An aspartate set in a histidine-rich stretch is the landmark of this site on hydroxyacylglutathione hydrolase GloC from Pseudomonadales. The site also takes in greasy strands, a helix face and glycine-rich loops. All structures and binding effects described here are computational estimates that only experiments could confirm.

The target sequence: MVSIIHTHAHLDHFLASGQLKEKTGATLHLHKEDQFLWDNLEMQCQMFGVPYTPVPAPDRWLSDDEELACGCGVALHTPGHTPGSMSFWFADAKLLIAGDTLFRRGVGRTDLWGGNQATIVRSIKQRLYTLDEDAIVVTGHGADTRLGDEMRDNPFVRA

The starting minibinder, 94 residues long: QSALRAFLRGRRGIVILEFPDRTVIPTAIPYERRIAVLYRFAPGAKRPTRTVYFPSEVRPLSDDVLEVPLDRREGLYLIYDFLTGRVRIERRPQ

Predicted complex (target, then binder):
């Protein structure tokens, strides 16, 4: 069985997940605080002029600090871009999947439905900037970055 | 004008795919055309292999879309749109 694990429920991050579930029998995983975004995919698609195809409800809610099935990484609840935004930390690999929370010299926008600037700053400082400085950060927008570089040089949030 | 293209420019629809025998994180090199990157964890591995797919090494479906092999034996392919960062999984006959 395949599991599809999402960072958050903006349309570009799960638009194809329903077809993938249909073809593979995959389970769809999301943090529960993003359910309202997932449930409103049609409105998101209309807002951005994207063709809408329904997606079934998530099968399982991700929890903060949950280990991934591989045992290689852990899910971190890092709200702010969306209320249910997740990041994924692979400590041995020094790899951080930050979704739309932390970018190279940027942070996720917080002016969309459910976004909150104070919350994203707290998430980055408390959950991400406490990780290994040498980590490579894979972002949902733009270039990869090094976590230590953002701790020092990010214009929006520094450690 | 297409607000979607402006919204999606440089973005990566990152998901984590957990198969019974591997974990795969499809990504891309943003703003570099036609280059896909996959992180793959073998069973029990704590460190991934990182595979970079250049267009000459994979099947292009259009100027901005690549078909990237995940498992050739099962005909399992990643359809990666490296202009928008969007990914899909497809099964194809071999």
């Amino acid at each position: 069985m395949v599991s599809i694990i999402h960072t958050h429920a903006h349309l570009d991050h799960f638009l194809a997940s329903g077809q993938l579930k249909e073809k593979t029998g995959a389970t769809l995983h999301l943090h529960k605080e993003d359910q309202f975004l997932w449930d409103n995919l049609e409105m998101q698609c209309q807002m951005f002029g994207v063709p809408y195809t329904p997606v079934p409800a998530p099968d399982r809610w991700l929890s903060d600090d949950e280990e991934l099935a591989c045992g290689c990484g852990v899910a971190l609840h890092t709200p702010g871009h969306t209320p249910g935004s997740m990041s994924f930390w692979f400590a041995d690999a020094k790899l951080l999947i930050a979704g739309d929370t932390l970018f190279r010299r940027g942070v996720g926008r917080t002016d969309l439905w459910g976004g909150n600037q104070a919350t994203i700053v707290r998430s980055i400082k408390q959950r991400l900037y406490t990780l290994d400085e040498d980590a490579i950060v894979v972002t949902g927008h733009g270039a990869d970055t090094r976590l230590g570089d953002e701790m020092r040089d990010n214009p929006f949030v520094r450690a | 004008q297409s607000a979607l293209r402006a919204f999606l420019r440089g973005r990566r629809g990152i998901v984590i795919l957990e198969f019974p025998d591997r974990t795969v994180i499809p990504t891309a090199i943003p703003y570099e055309r036609r280059i896909a990157v996959l992180y793959r964890f073998a069973p029990g591995a704590k460190r991934p292999t990182r595979t970079v797919y250049f267009p000459s090494e994979v099947r292009p479906l259009s100027d901005d879309v690549l078909e990237v092999p995940l498992d050739r034996r099962e005909g399992l392919y990643l359809i990666y749109d490296f202009l928008t960062g969007r990914v899909r999984i497809e099964r194809r006959p071999q």

At the start, binder R11 forms a salt bridge with that aspartate, target D12, and binder R12 forms one with target D144. Binder I16 and E18 pair backbone to backbone with target I5 and S3. Each variant is made from the best design so far, called the parent, and edits always refer to the binder.

L4F/I14S/P48F scores far below the parent. Originally, binder L4 rests on target V50, I14 on target V138 and P48 on target A93. The variant cannot be placed reliably, so its contacts are unknown. Serine may be too small and polar to cover a valine, but the edits cannot be judged separately.

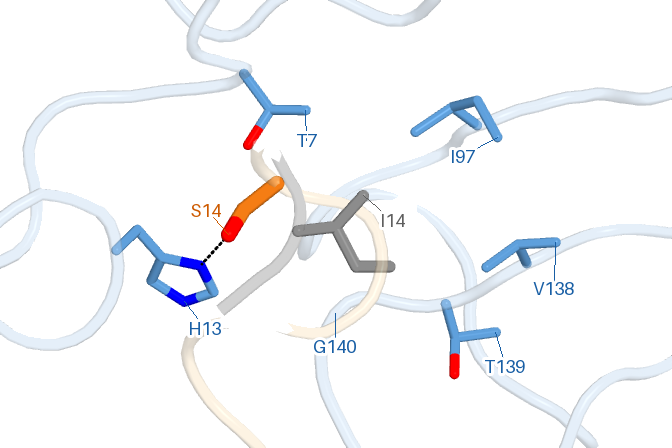
Binder I14S near target I97, V138 and T139, with the old side chain gray, the new one orange and target residues blue. Throughout, dashed lines are the polar contacts of just the one model drawn; the description keeps to bonds found in a majority of the models.

T27V is predicted to boost binding greatly, and becomes the parent. The threonine, in the second strand, touches target V138, yet the valine makes no lasting contact. Instead, binder I14 gains target I97 and T139, and binder R22 reaches target A69, while binder I25 leaves target F90 and I97. Trading a hydroxyl for a methyl may help indirectly, by changing how the sheet settles.

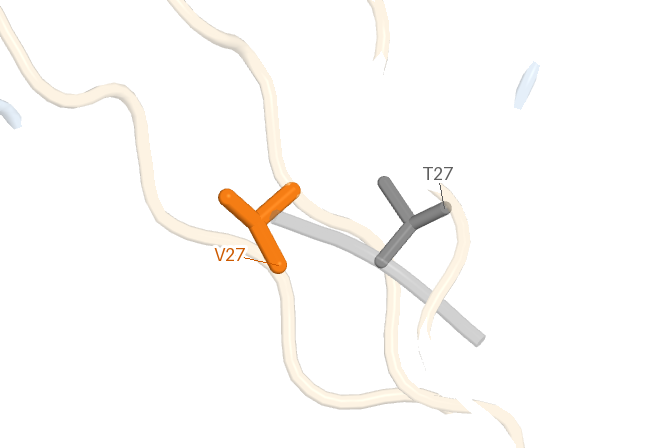
Binder T27V, with the old binder overlaid on the new pose and no target residue near enough to draw.

With P26V/L78V/I89V, predicted affinity rises, and all three edits carry forward. Binder V26 covers target F90 and I97 as the proline does, and V78 now grazes target A16 and L20. In the last strand, position 89 keeps target L20, exchanges T24 for Q19 and K23, and hydrogen-bonds to Q19 through its backbone. Smaller side chains may let the sheet lie closer to this target helix.

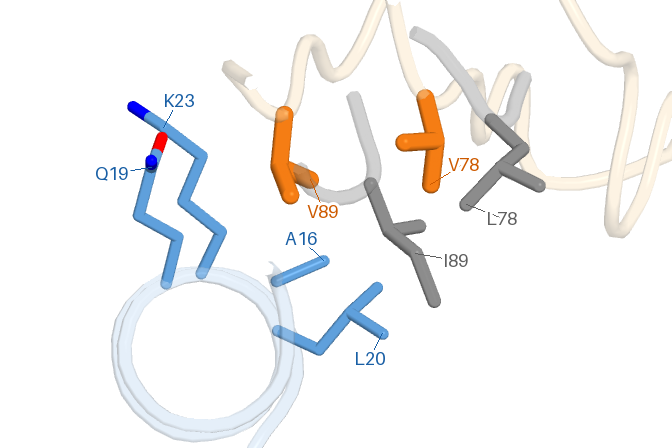
Binder I89V and L78V beside target A16, Q19, L20 and K23, with the old binder overlaid on the new pose.

R11M makes a poorer predicted binder. The loop arginine pairs with target D12, whereas uncharged methionine finds no stable partner. The binder shifts, and its F7 leaves target L11 and D12, suggesting that the salt bridge helps position the first helix.

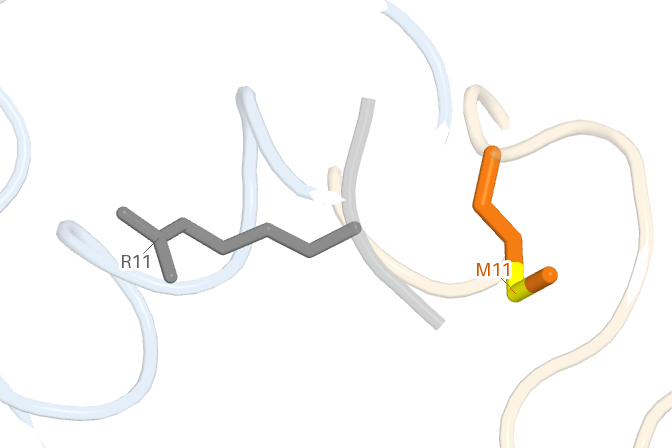
Binder R11M, with the old binder superimposed on the new pose and no target residue in drawing range.

R22H scores level with the parent and is not kept. Histidine still leans on target A69 but lacks the arginine's hydrogen bond to its backbone. That bond from the second strand appears to add little.

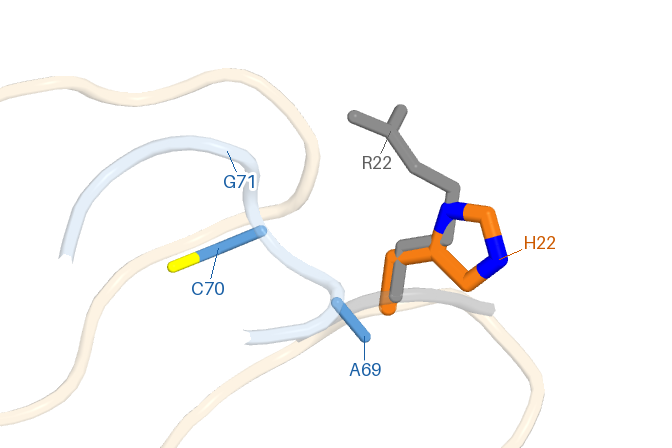
Binder R22H next to target A69, C70 and G71.

V89I is predicted to diminish binding. The restored isoleucine keeps the valine's contacts and adds target A16, but binder Y31 loses target L15, and binder V87 loses target L15 and A16. The extra carbon may prop the sheet away from the helix. This reversal isolates one of the three earlier edits and supports valine at 89.

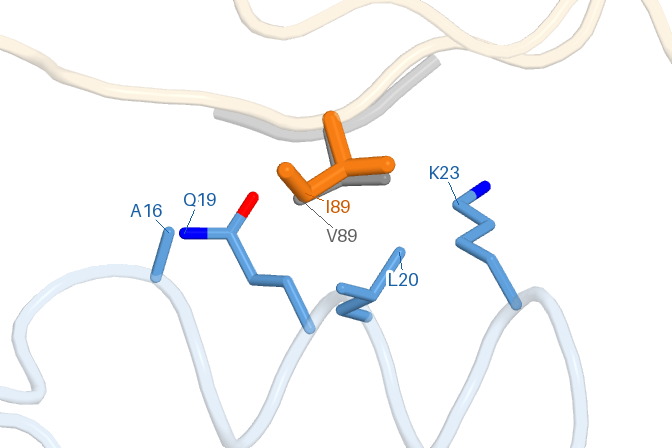
Binder V89I against target A16, Q19, L20 and K23.

Predicted affinity falls with F41L. From the third strand, phenylalanine spans a pocket of target C70, C72, F90, A93 and L95, of which leucine reaches only F90. Being hydrophobic seems insufficient here without the breadth of a ring.

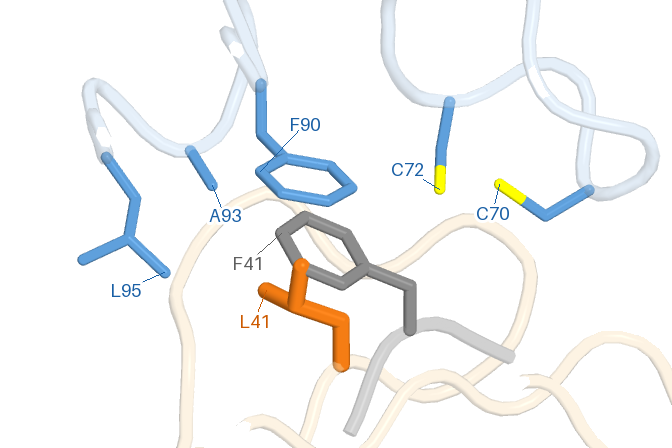
Binder F41L among target C70, C72, F90, A93 and L95.

A28G/Y39H scores far below the parent. Beforehand, binder Y39 lies across target L95 and V138, while A28 only brushes the latter; afterward, no trustworthy pose emerges. Histidine offers less nonpolar surface and glycine tends to loosen a strand, so either or both could be responsible.

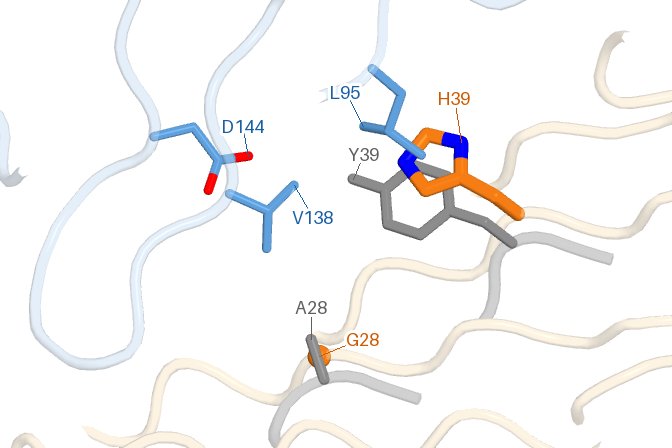
Binder Y39H and A28G with target L95, V138 and D144.

R22M/L76M/R88Q is a much poorer predicted binder. Position 22 lets go of target A69, and position 76 of target L20 and T24, although Q88 settles against target A16. The binder moves, and its R12 loses a hydrogen bond to the backbone of target T139. Losing leucine's fit against the helix is one plausible cause, but nothing isolates it.

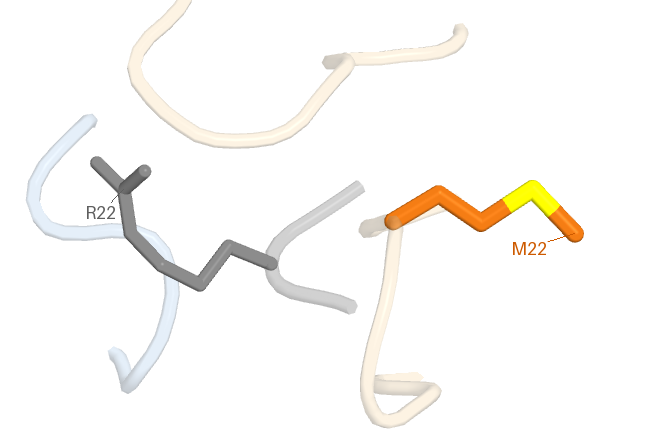
Binder R22M, with the old binder overlaid on the new pose and no target residue close enough to show.

R22G leaves predicted affinity about where it is, and the parent stays. Glycine gives up the arginine's contacts with target A69 and merely skims target C70. Together with R22H, this suggests that the side chain is dispensable, and that the preceding drop may owe more to the other edits.

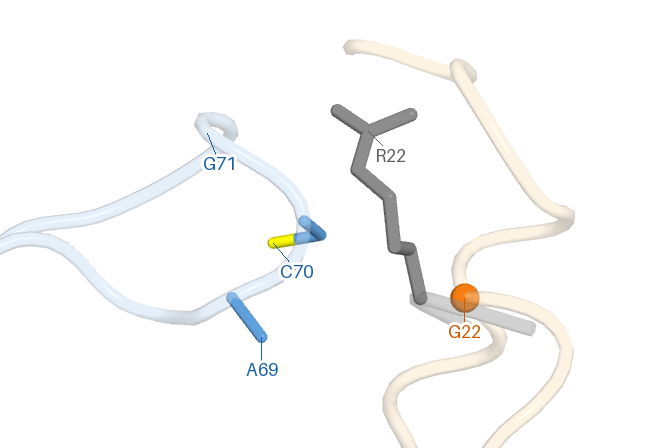
Binder R22G beside target A69, C70 and G71.

L4K/I16L/L70M scores below the parent. Binder K4 still touches target V50, and L16 preserves the backbone pairing with target I5 while adding target F90. However, M70 loses the leucine's contact with target L20, and binder L76 comes off target L20 and T24. The visible losses lie along the target helix, though any of the edits could contribute.

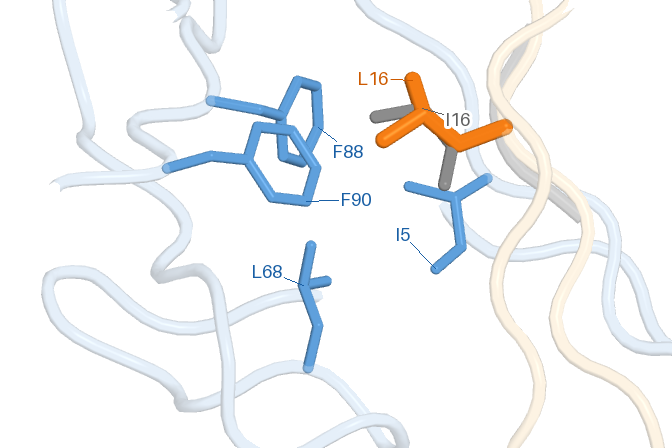
Binder I16L amid target I5, L68, F88 and F90.

F7L/L17A/R47I is predicted to diminish binding. Binder F7 covers target L11, D12, F48 and V50, whereas leucine retains only F48. Alanine at 17 scarcely reaches target V2 and I4, where leucine sits snugly. Binder I47 meets target D92 and binder R11 gains a salt bridge with target D100, but these apparently fail to offset the thinner hydrophobic packing.

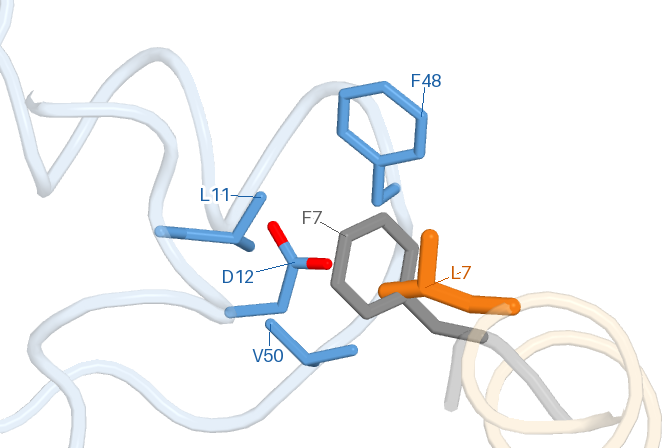
Binder F7L facing target L11, D12, F48 and V50.

A3E/F7R scores on a par with the parent and is set aside. Position 3 loses target V50, and R7 leaves the phenylalanine's patch to sit near the like-charged target R109. The pose changes, bringing binder I14 to target G140, R86 to target T53 and V87 to target I4. These gains may compensate, but the contacts do not fully explain the tie. A ring at 7 is evidently not required in every pose.

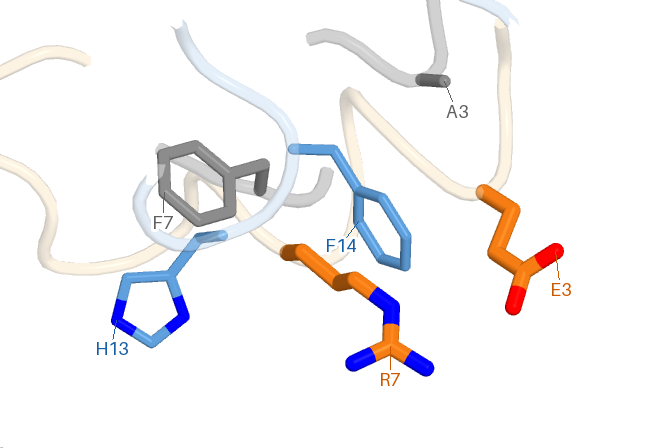
Binder F7R and A3E with target H13 and F14, the old binder overlaid on the new pose.

P20V/P30D is a better predicted binder and takes over as parent. The loop proline at 20 rests on target M1, while valine only grazes target V2; position 30 has no persistent contact before or after. Nearby, binder E18 gains a backbone pairing with target V2 and a hydrogen bond to target S3, and binder L17 moves from target V2 to M1. Removing proline's constraint may let the strands pair further, though neither edit is tested alone.

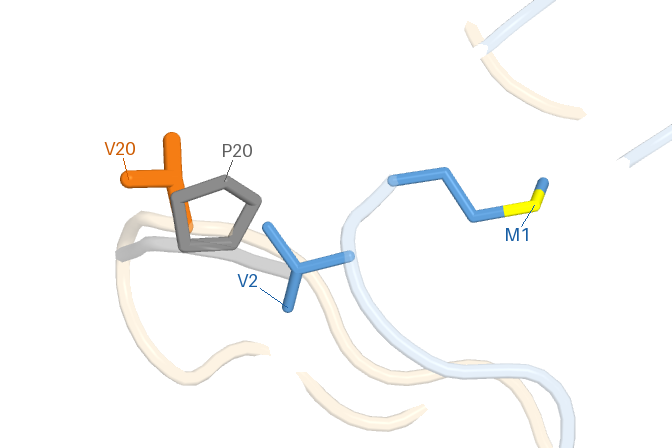
Binder P20V near target M1 and V2.

F41W makes no clear difference to predicted binding, so phenylalanine stays. Tryptophan holds target C70, C72, F90 and L95 but misses A93, and binder V24 slips off target L68 and A69. Set beside F41L, this suggests that the pocket accepts either aromatic side chain without rewarding extra bulk.

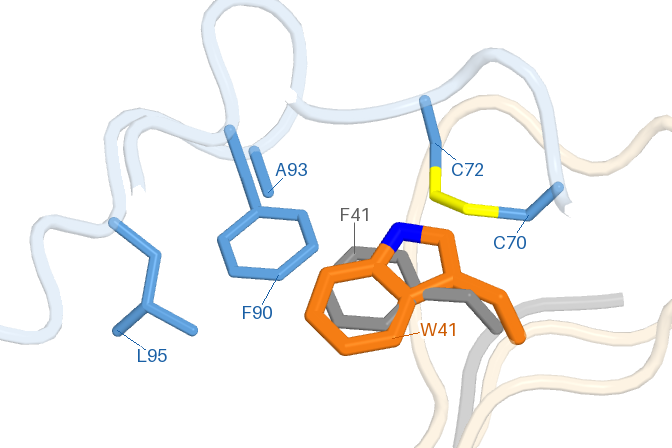
Binder F41W among target C70, C72, F90, A93 and L95.

With L4M/R12E/L76G, predicted affinity falls steeply. Binder M4 keeps target V50 and adds target L15. Binder E12 still pairs with the backbone of target G140, but the arginine's salt bridge to target D144 is gone, and G76 has no side chain to reach target T24. Reversing a charge near an aspartate and putting glycine in a strand are both plausible costs, and their shares are unknown.

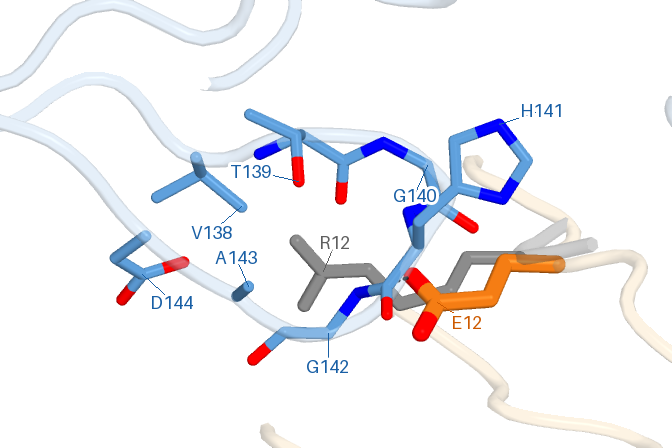
Binder R12E along the target stretch from V138 to D144.

The best design overall is the P20V/P30D variant, which carries P20V/P26V/T27V/P30D/L78V/I89V relative to the start. It scores far above the starting design, and its interface is predicted with confidence.

Its sequence: QSALRAFLRGRRGIVILEFVDRTVIVVAIDYERRIAVLYRFAPGAKRPTRTVYFPSEVRPLSDDVLEVPLDRREGLYVIYDFLTGRVRVERRPQ

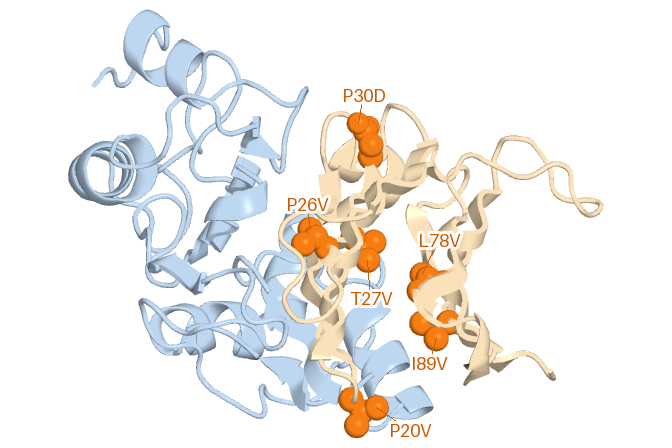
The whole final complex, with the target pale blue, the binder pale orange and side chains that differ from the start as orange spheres.

For this target, the predictions favor a binder strand that pairs with the target's first strand through I16 and E18, with hydrophobic I14 and L17 alongside. They favor arginine at binder 11 for target D12, an aromatic side chain at 41 for the pocket around target F90, and valine over isoleucine at 89 against the target helix. Valine at binder 27 is strongly favored despite having no lasting contact. Evidence from combined edits, which is less certain, supports keeping binder R12 opposite target D144, Y39 over target L95 and V138, and L76 against the helix, along with the proline replacements at 20 and 30.

Binder position 22 tolerates histidine or glycine, and position 7 gives mixed evidence. The predictions argue against removing the charge at 11, shrinking 41 or enlarging 89, and more tentatively against an acidic residue at 12, or glycine and small polar residues in place of the sheet's hydrophobic ones.